Student: The target is a uracil-DNA glycosylase-like domain-containing protein from Bacteroidota, possibly just one domain of it.

Target sequence: MSELEKLKEKCNLISEQIKQIGIKNNSHFVIDGVIDVEKYLNAKYRILWILKEANSENDSWSYLENFKNKEWLYRCGKSILTLKRIIYTTYGILRDCQWHEIPDASNEKSFEPLQEIAIINIKKIPGGSTSNPTIIQSAYYENRELLKLQIETYNPDIIIFGNTMQFFNKSDFYGFENTEKQITEYGNHYYATNEKLYIHTWHPAVRGAGFTDEDYVTDIISIVRCWKK

Starting nanobody: DVQLVESGGGLVQPGGSLRLSCAASGRTLSLISVGWFRQAPGKEREFIGAIDLLSDMPYYALSEKGRFTISRDNSKNTLYLQMNSLRPEDTAVYYCAAVDKRKRGPGELFAYWGQGTLVTVSS

Which site does this binder address?

Tutor: It covers a helical surface that includes target Pro133, Thr134, Gln137, Tyr141, Gln166 and Phe167, and reaches a neighbouring patch around target His189, His200 and Trp202. All structures and binding effects here are computed, so experiments could tell a different story. Numbering runs sequentially along each chain, without an antibody scheme.

Student: What does L109H do in the binder's CDR3 loop?

Tutor: It is predicted to diminish binding. Leu109 rests against target Gln137, Gln166 and Phe167, whereas the histidine design cannot be placed reliably. A polar ring probably suits the phenylalanine and the glutamines' carbon stems less well than leucine does.

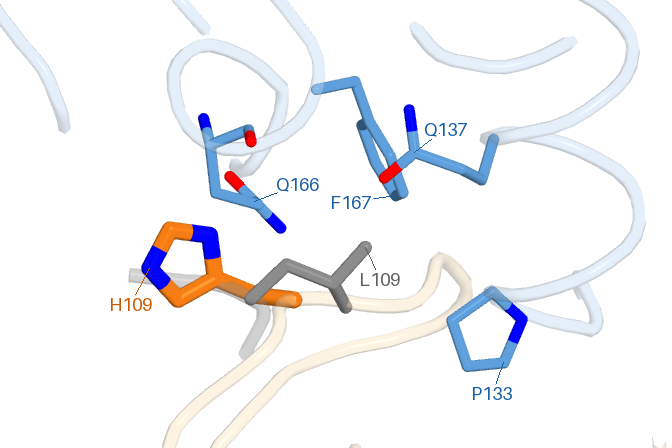
L109H is shown near target Pro133, Gln137, Gln166 and Phe167, with the old side chain gray, the new one orange and target residues blue. In every panel, a dashed line is a polar contact in that particular model; the text follows the consensus of the predictions, so the two can differ.

Student: And G105H, in the same loop?

Tutor: That design scores below the start. Gly105 only grazes target Asn163 and Trp202, and with histidine the binding arrangement becomes uncertain. Glycine may allow a turn or close approach that a side chain obstructs.

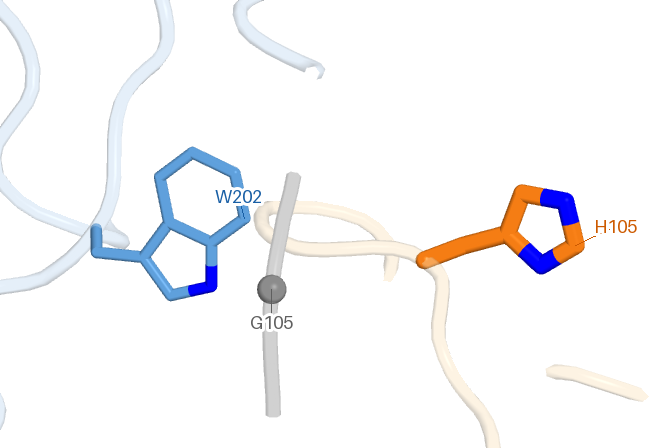
G105H is shown beside target Trp202.

Student: How does L109S fare?

Tutor: Predicted affinity falls. No dependable complex emerges, and serine is probably too short and polar to replace leucine against target Gln137, Gln166 and Phe167.

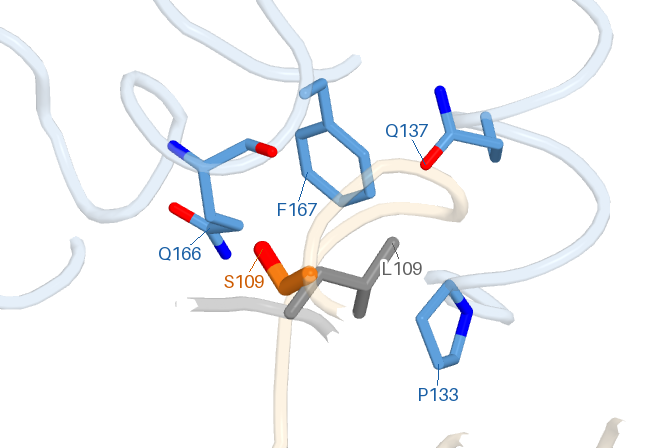
L109S appears with target Pro133, Gln137, Gln166 and Phe167.

Student: What about F110Y in CDR3?

Tutor: It is predicted to boost binding greatly, and this becomes the working design. Both rings only brush target Gln137, while elsewhere binder Tyr59 gains contact with target Ile135. The added hydroxyl could suit a glutamine neighbour, but these contacts hardly explain so large a gain.

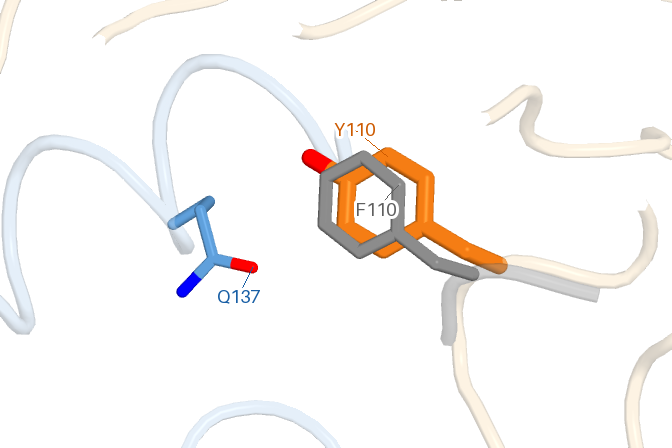
F110Y is shown next to target Gln137.

Student: What happens with E108Y, also in CDR3?

Tutor: The calculation strongly disfavors it. Glu108 lightly touches target Gln166 and Lys170, and the tyrosine design has no reliable placement. Losing a negative charge near that lysine may matter, as may the added bulk.

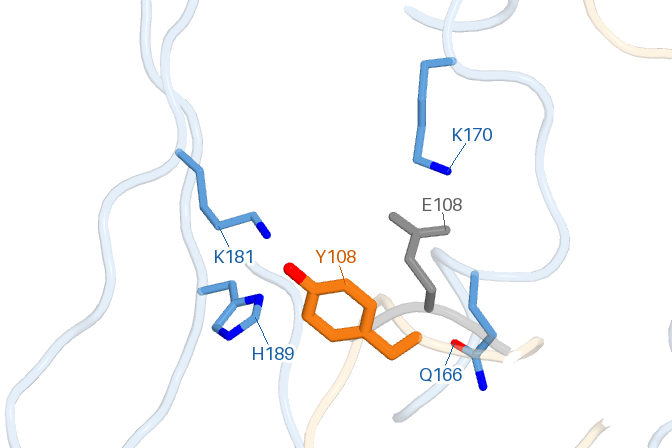
E108Y appears with target Gln166, Lys170, Lys181 and His189.

Student: And R104W, earlier in that loop?

Tutor: It scores below the working design. Arg104 hydrogen-bonds through its backbone to target Asn163 and also bonds to the backbone of target Arg207. Tryptophan instead lies against target Trp202 and Phe211, so new aromatic contact is not necessarily an improvement.

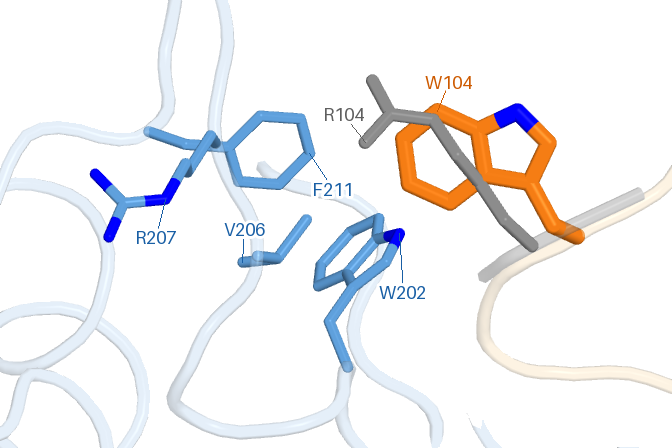
R104W is shown with target Trp202, Val206, Arg207 and Phe211.

Student: How does Y110W compare?

Tutor: Predicted affinity falls sharply. Tyrosine's contact with target Gln137 is light, yet tryptophan leaves the complex uncertain. Its double ring may not fit where the single rings of phenylalanine and tyrosine do.

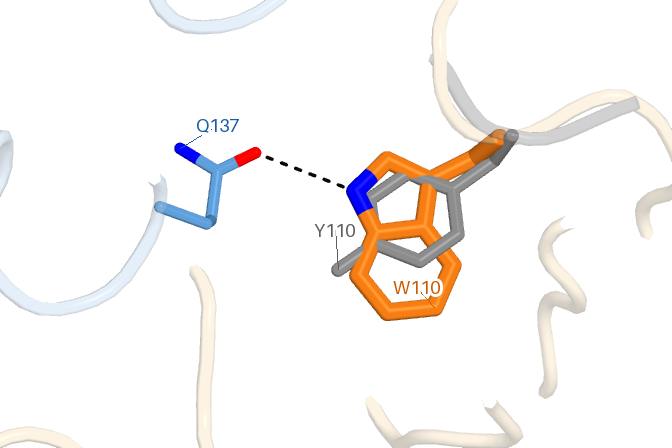
Y110W appears beside target Gln137.

Student: What does G105M do?

Tutor: It is predicted to diminish binding greatly. Glycine's glancing approach to target Asn163 and Trp202 gives way to an unreliable fit. Since flexible methionine and ring-shaped histidine both lose, the likely need is minimal size or backbone freedom.

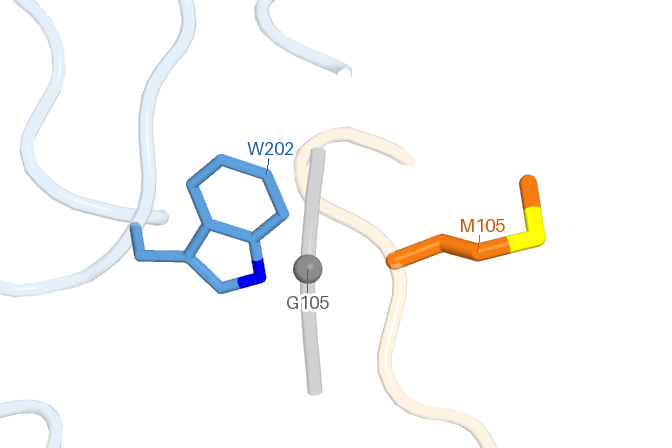
G105M is shown near target Trp202.

Student: What about L109H, now with Tyr110 present?

Tutor: It scores far below the working design. Leucine here nestles against target Gln166 and Phe167, and histidine again yields no trustworthy arrangement. The neighbouring tyrosine apparently cannot compensate.

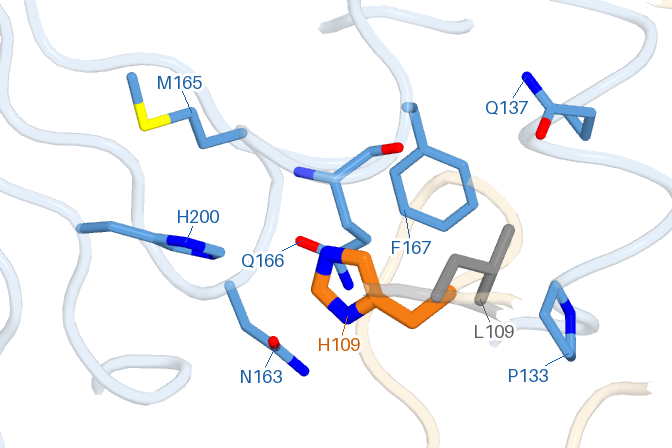
L109H appears among target residues including Gln137, Gln166, Phe167 and His200.

Student: And R104Q?

Tutor: Predicted affinity is about unchanged, so Arg104 stays. Glutamine gives up the hydrogen bonds to target Asn163 and Arg207 and makes no lasting contact of its own. Those bonds thus seem dispensable, which suggests that tryptophan's penalty comes from its bulk or placement.

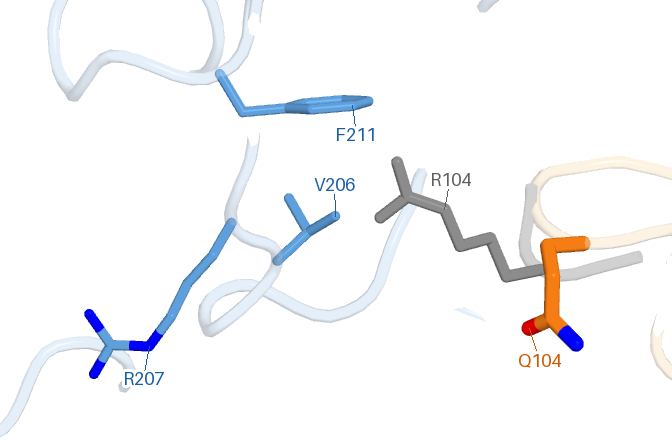
R104Q is shown with target Val206, Arg207 and Phe211.

Student: How does P106Q in CDR3 fare?

Tutor: It is heavily disfavored by the calculation. Pro106 tucks against target His189, His200, Thr201 and Trp202, while the glutamine design finds no convincing position. Proline stacks well on aromatic rings and stiffens loops, and glutamine probably sacrifices both advantages.

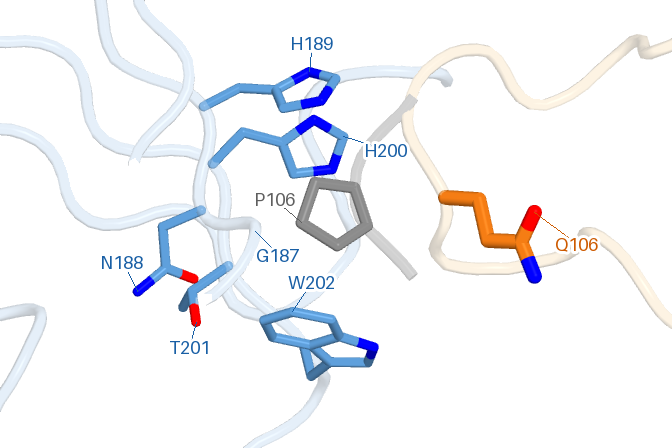
P106Q appears with target residues including His189, His200, Thr201 and Trp202.

Student: What happens with L109Q?

Tutor: Predicted affinity falls steeply. Leucine's fit against target Gln166 and Phe167 has no dependable counterpart in this design. Glutamine is roughly similar in size, so polarity is a likely problem, as with histidine and serine.

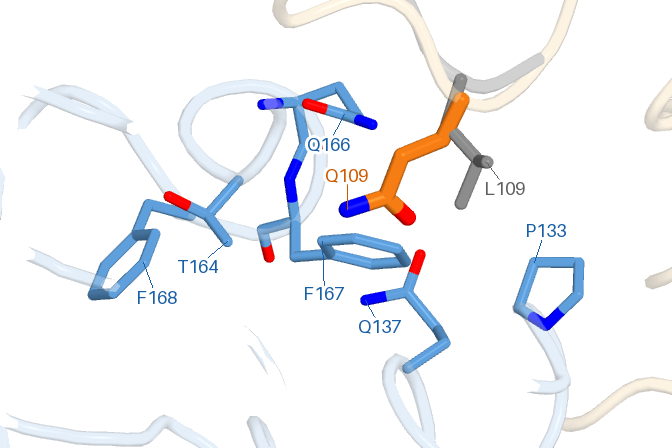
L109Q is shown among target residues including Pro133, Gln137, Gln166 and Phe167.

Student: And D52E, in CDR2?

Tutor: That design scores far below the working design. Asp52 hydrogen-bonds to target Asn132 and sits against target Thr134, but with glutamate the placement is uncertain. The charge is the same, so the extra carbon probably pushes the carboxylate out of position.

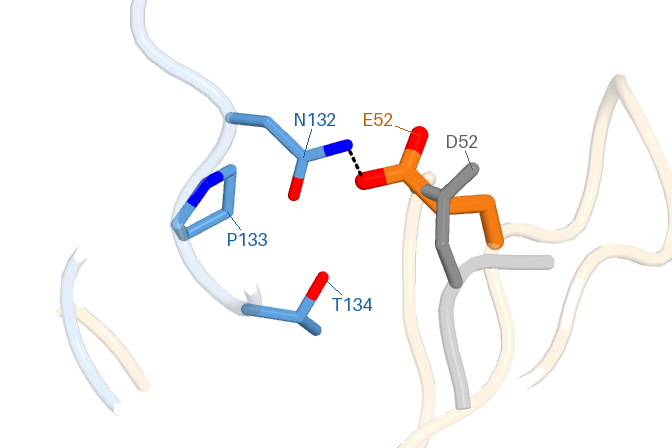
D52E appears with target Asn132, Pro133 and Thr134.

Student: What does S33A do in CDR1?

Tutor: Predicted affinity rises, and the edit joins F110Y in the working design. Serine hydrogen-bonds to target Thr134, which alanine merely skims. Binder Asp52 now bonds to that threonine, and binder Tyr59 leaves target Ile135 to lie against and hydrogen-bond with target Gln137. Binder Glu44 loses a salt bridge to target Arg144 and a hydrogen bond to target Ser171. Removing the hydroxyl may let CDR2 settle well enough to outweigh those losses.

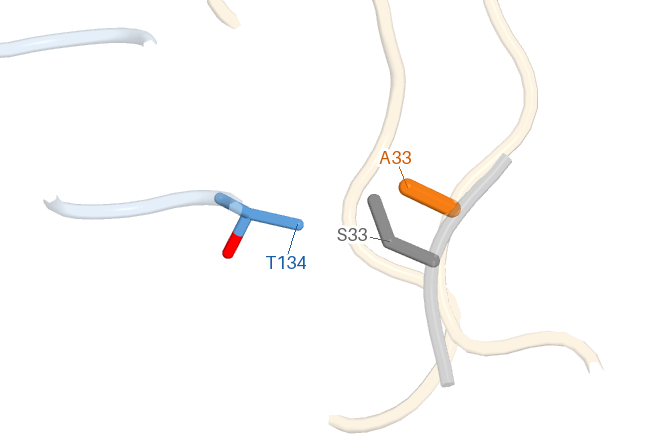
S33A is shown beside target Thr134.

Student: How about L109P?

Tutor: It is predicted to diminish binding severely. Leucine contacts target Gln137, Gln166 and Phe167, whereas proline gives no reliable complex. Nonpolar character alone seems insufficient, since proline lacks leucine's reach and constrains the backbone.

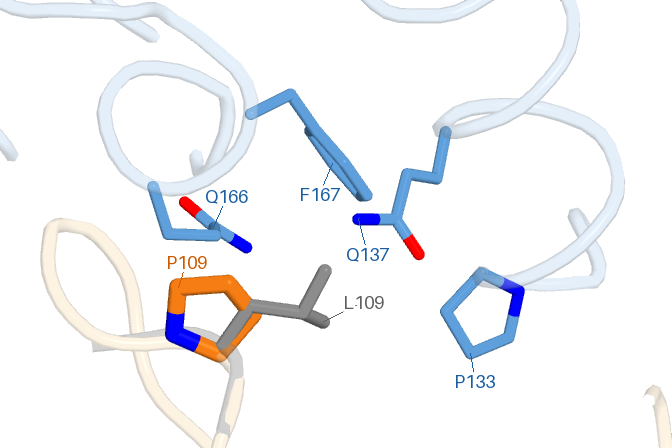
L109P appears with target Pro133, Gln137, Gln166 and Phe167.

Student: And M57K, in CDR2?

Tutor: The calculation favors it, so it enters the working design. Neither methionine nor lysine keeps any contact with the target, so contacts do not explain the gain. Lysine may suit a position facing water, but that is conjecture.

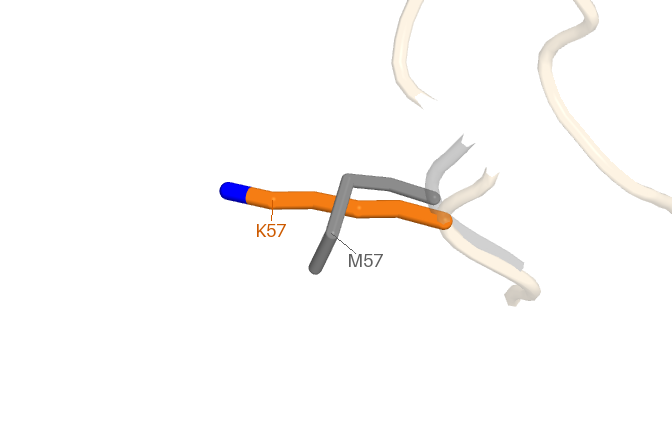
M57K is shown with no target residue close enough to draw.

Student: What does G107K do in CDR3?

Tutor: It scores far below the working design. Gly107 just brushes target Gln166, His189 and His200, and lysine leaves the binder's position unresolved. A long, charged side chain may crowd this spot or disturb the turn after binder Pro106.

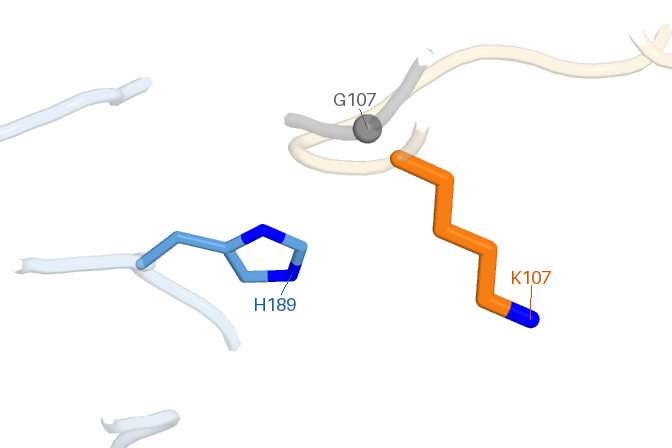
G107K appears next to target His189.

Student: Which design ranks highest overall?

Tutor: The one carrying S33A/M57K/F110Y, whose predicted affinity is far above that of the start.

Final sequence: DVQLVESGGGLVQPGGSLRLSCAASGRTLSLIAVGWFRQAPGKEREFIGAIDLLSDKPYYALSEKGRFTISRDNSKNTLYLQMNSLRPEDTAVYYCAAVDKRKRGPGELYAYWGQGTLVTVSS

In its confidently modelled interface, binder Tyr110 rests against target Gln137 and hydrogen-bonds to it, a possible reason for preferring the hydroxyl. Binder Lys103 also hydrogen-bonds to target Asn163.

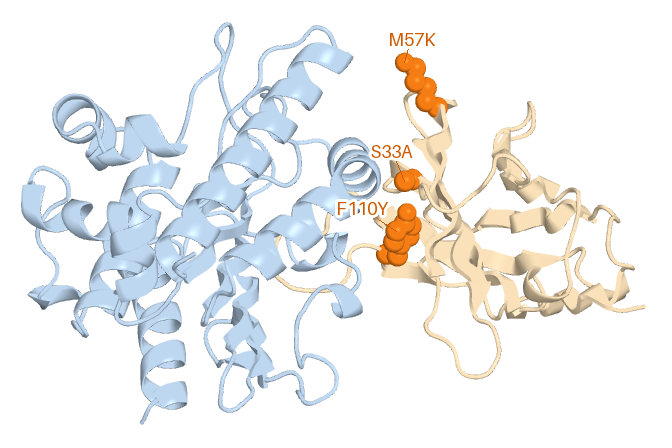
The whole final complex shows the target in pale blue and the binder in pale orange, with the S33A/M57K/F110Y side chains as orange spheres.

Student: So what does this target want from a binder?

Tutor: The predictions favor a closely fitted CDR3. Binder Pro106 meets the target's histidine and tryptophan patch, Leu109 offers a branched, nonpolar side chain to target Gln166 and Phe167, and Tyr110 presents a hydroxyl-bearing ring to target Gln137. Around them, the calculation prefers glycine at binder positions 105 and 107 and glutamate at 108. Position 104 accepts arginine or glutamine better than tryptophan.

Near target Thr134, the predictions favor the binder's short, acidic Asp52 and small, nonpolar Ala33, while lysine is preferred to methionine at 57, away from direct contact. Binder Ile32, Phe47, Tyr59 and Ala61 also line the target's helical surface, though no edit tests them.

The predictions argue against polar residues or proline at binder position 109, glutamine at 106, bulky replacements for the glycines, tyrosine at 108, tryptophan at 110 and a longer acid at 52.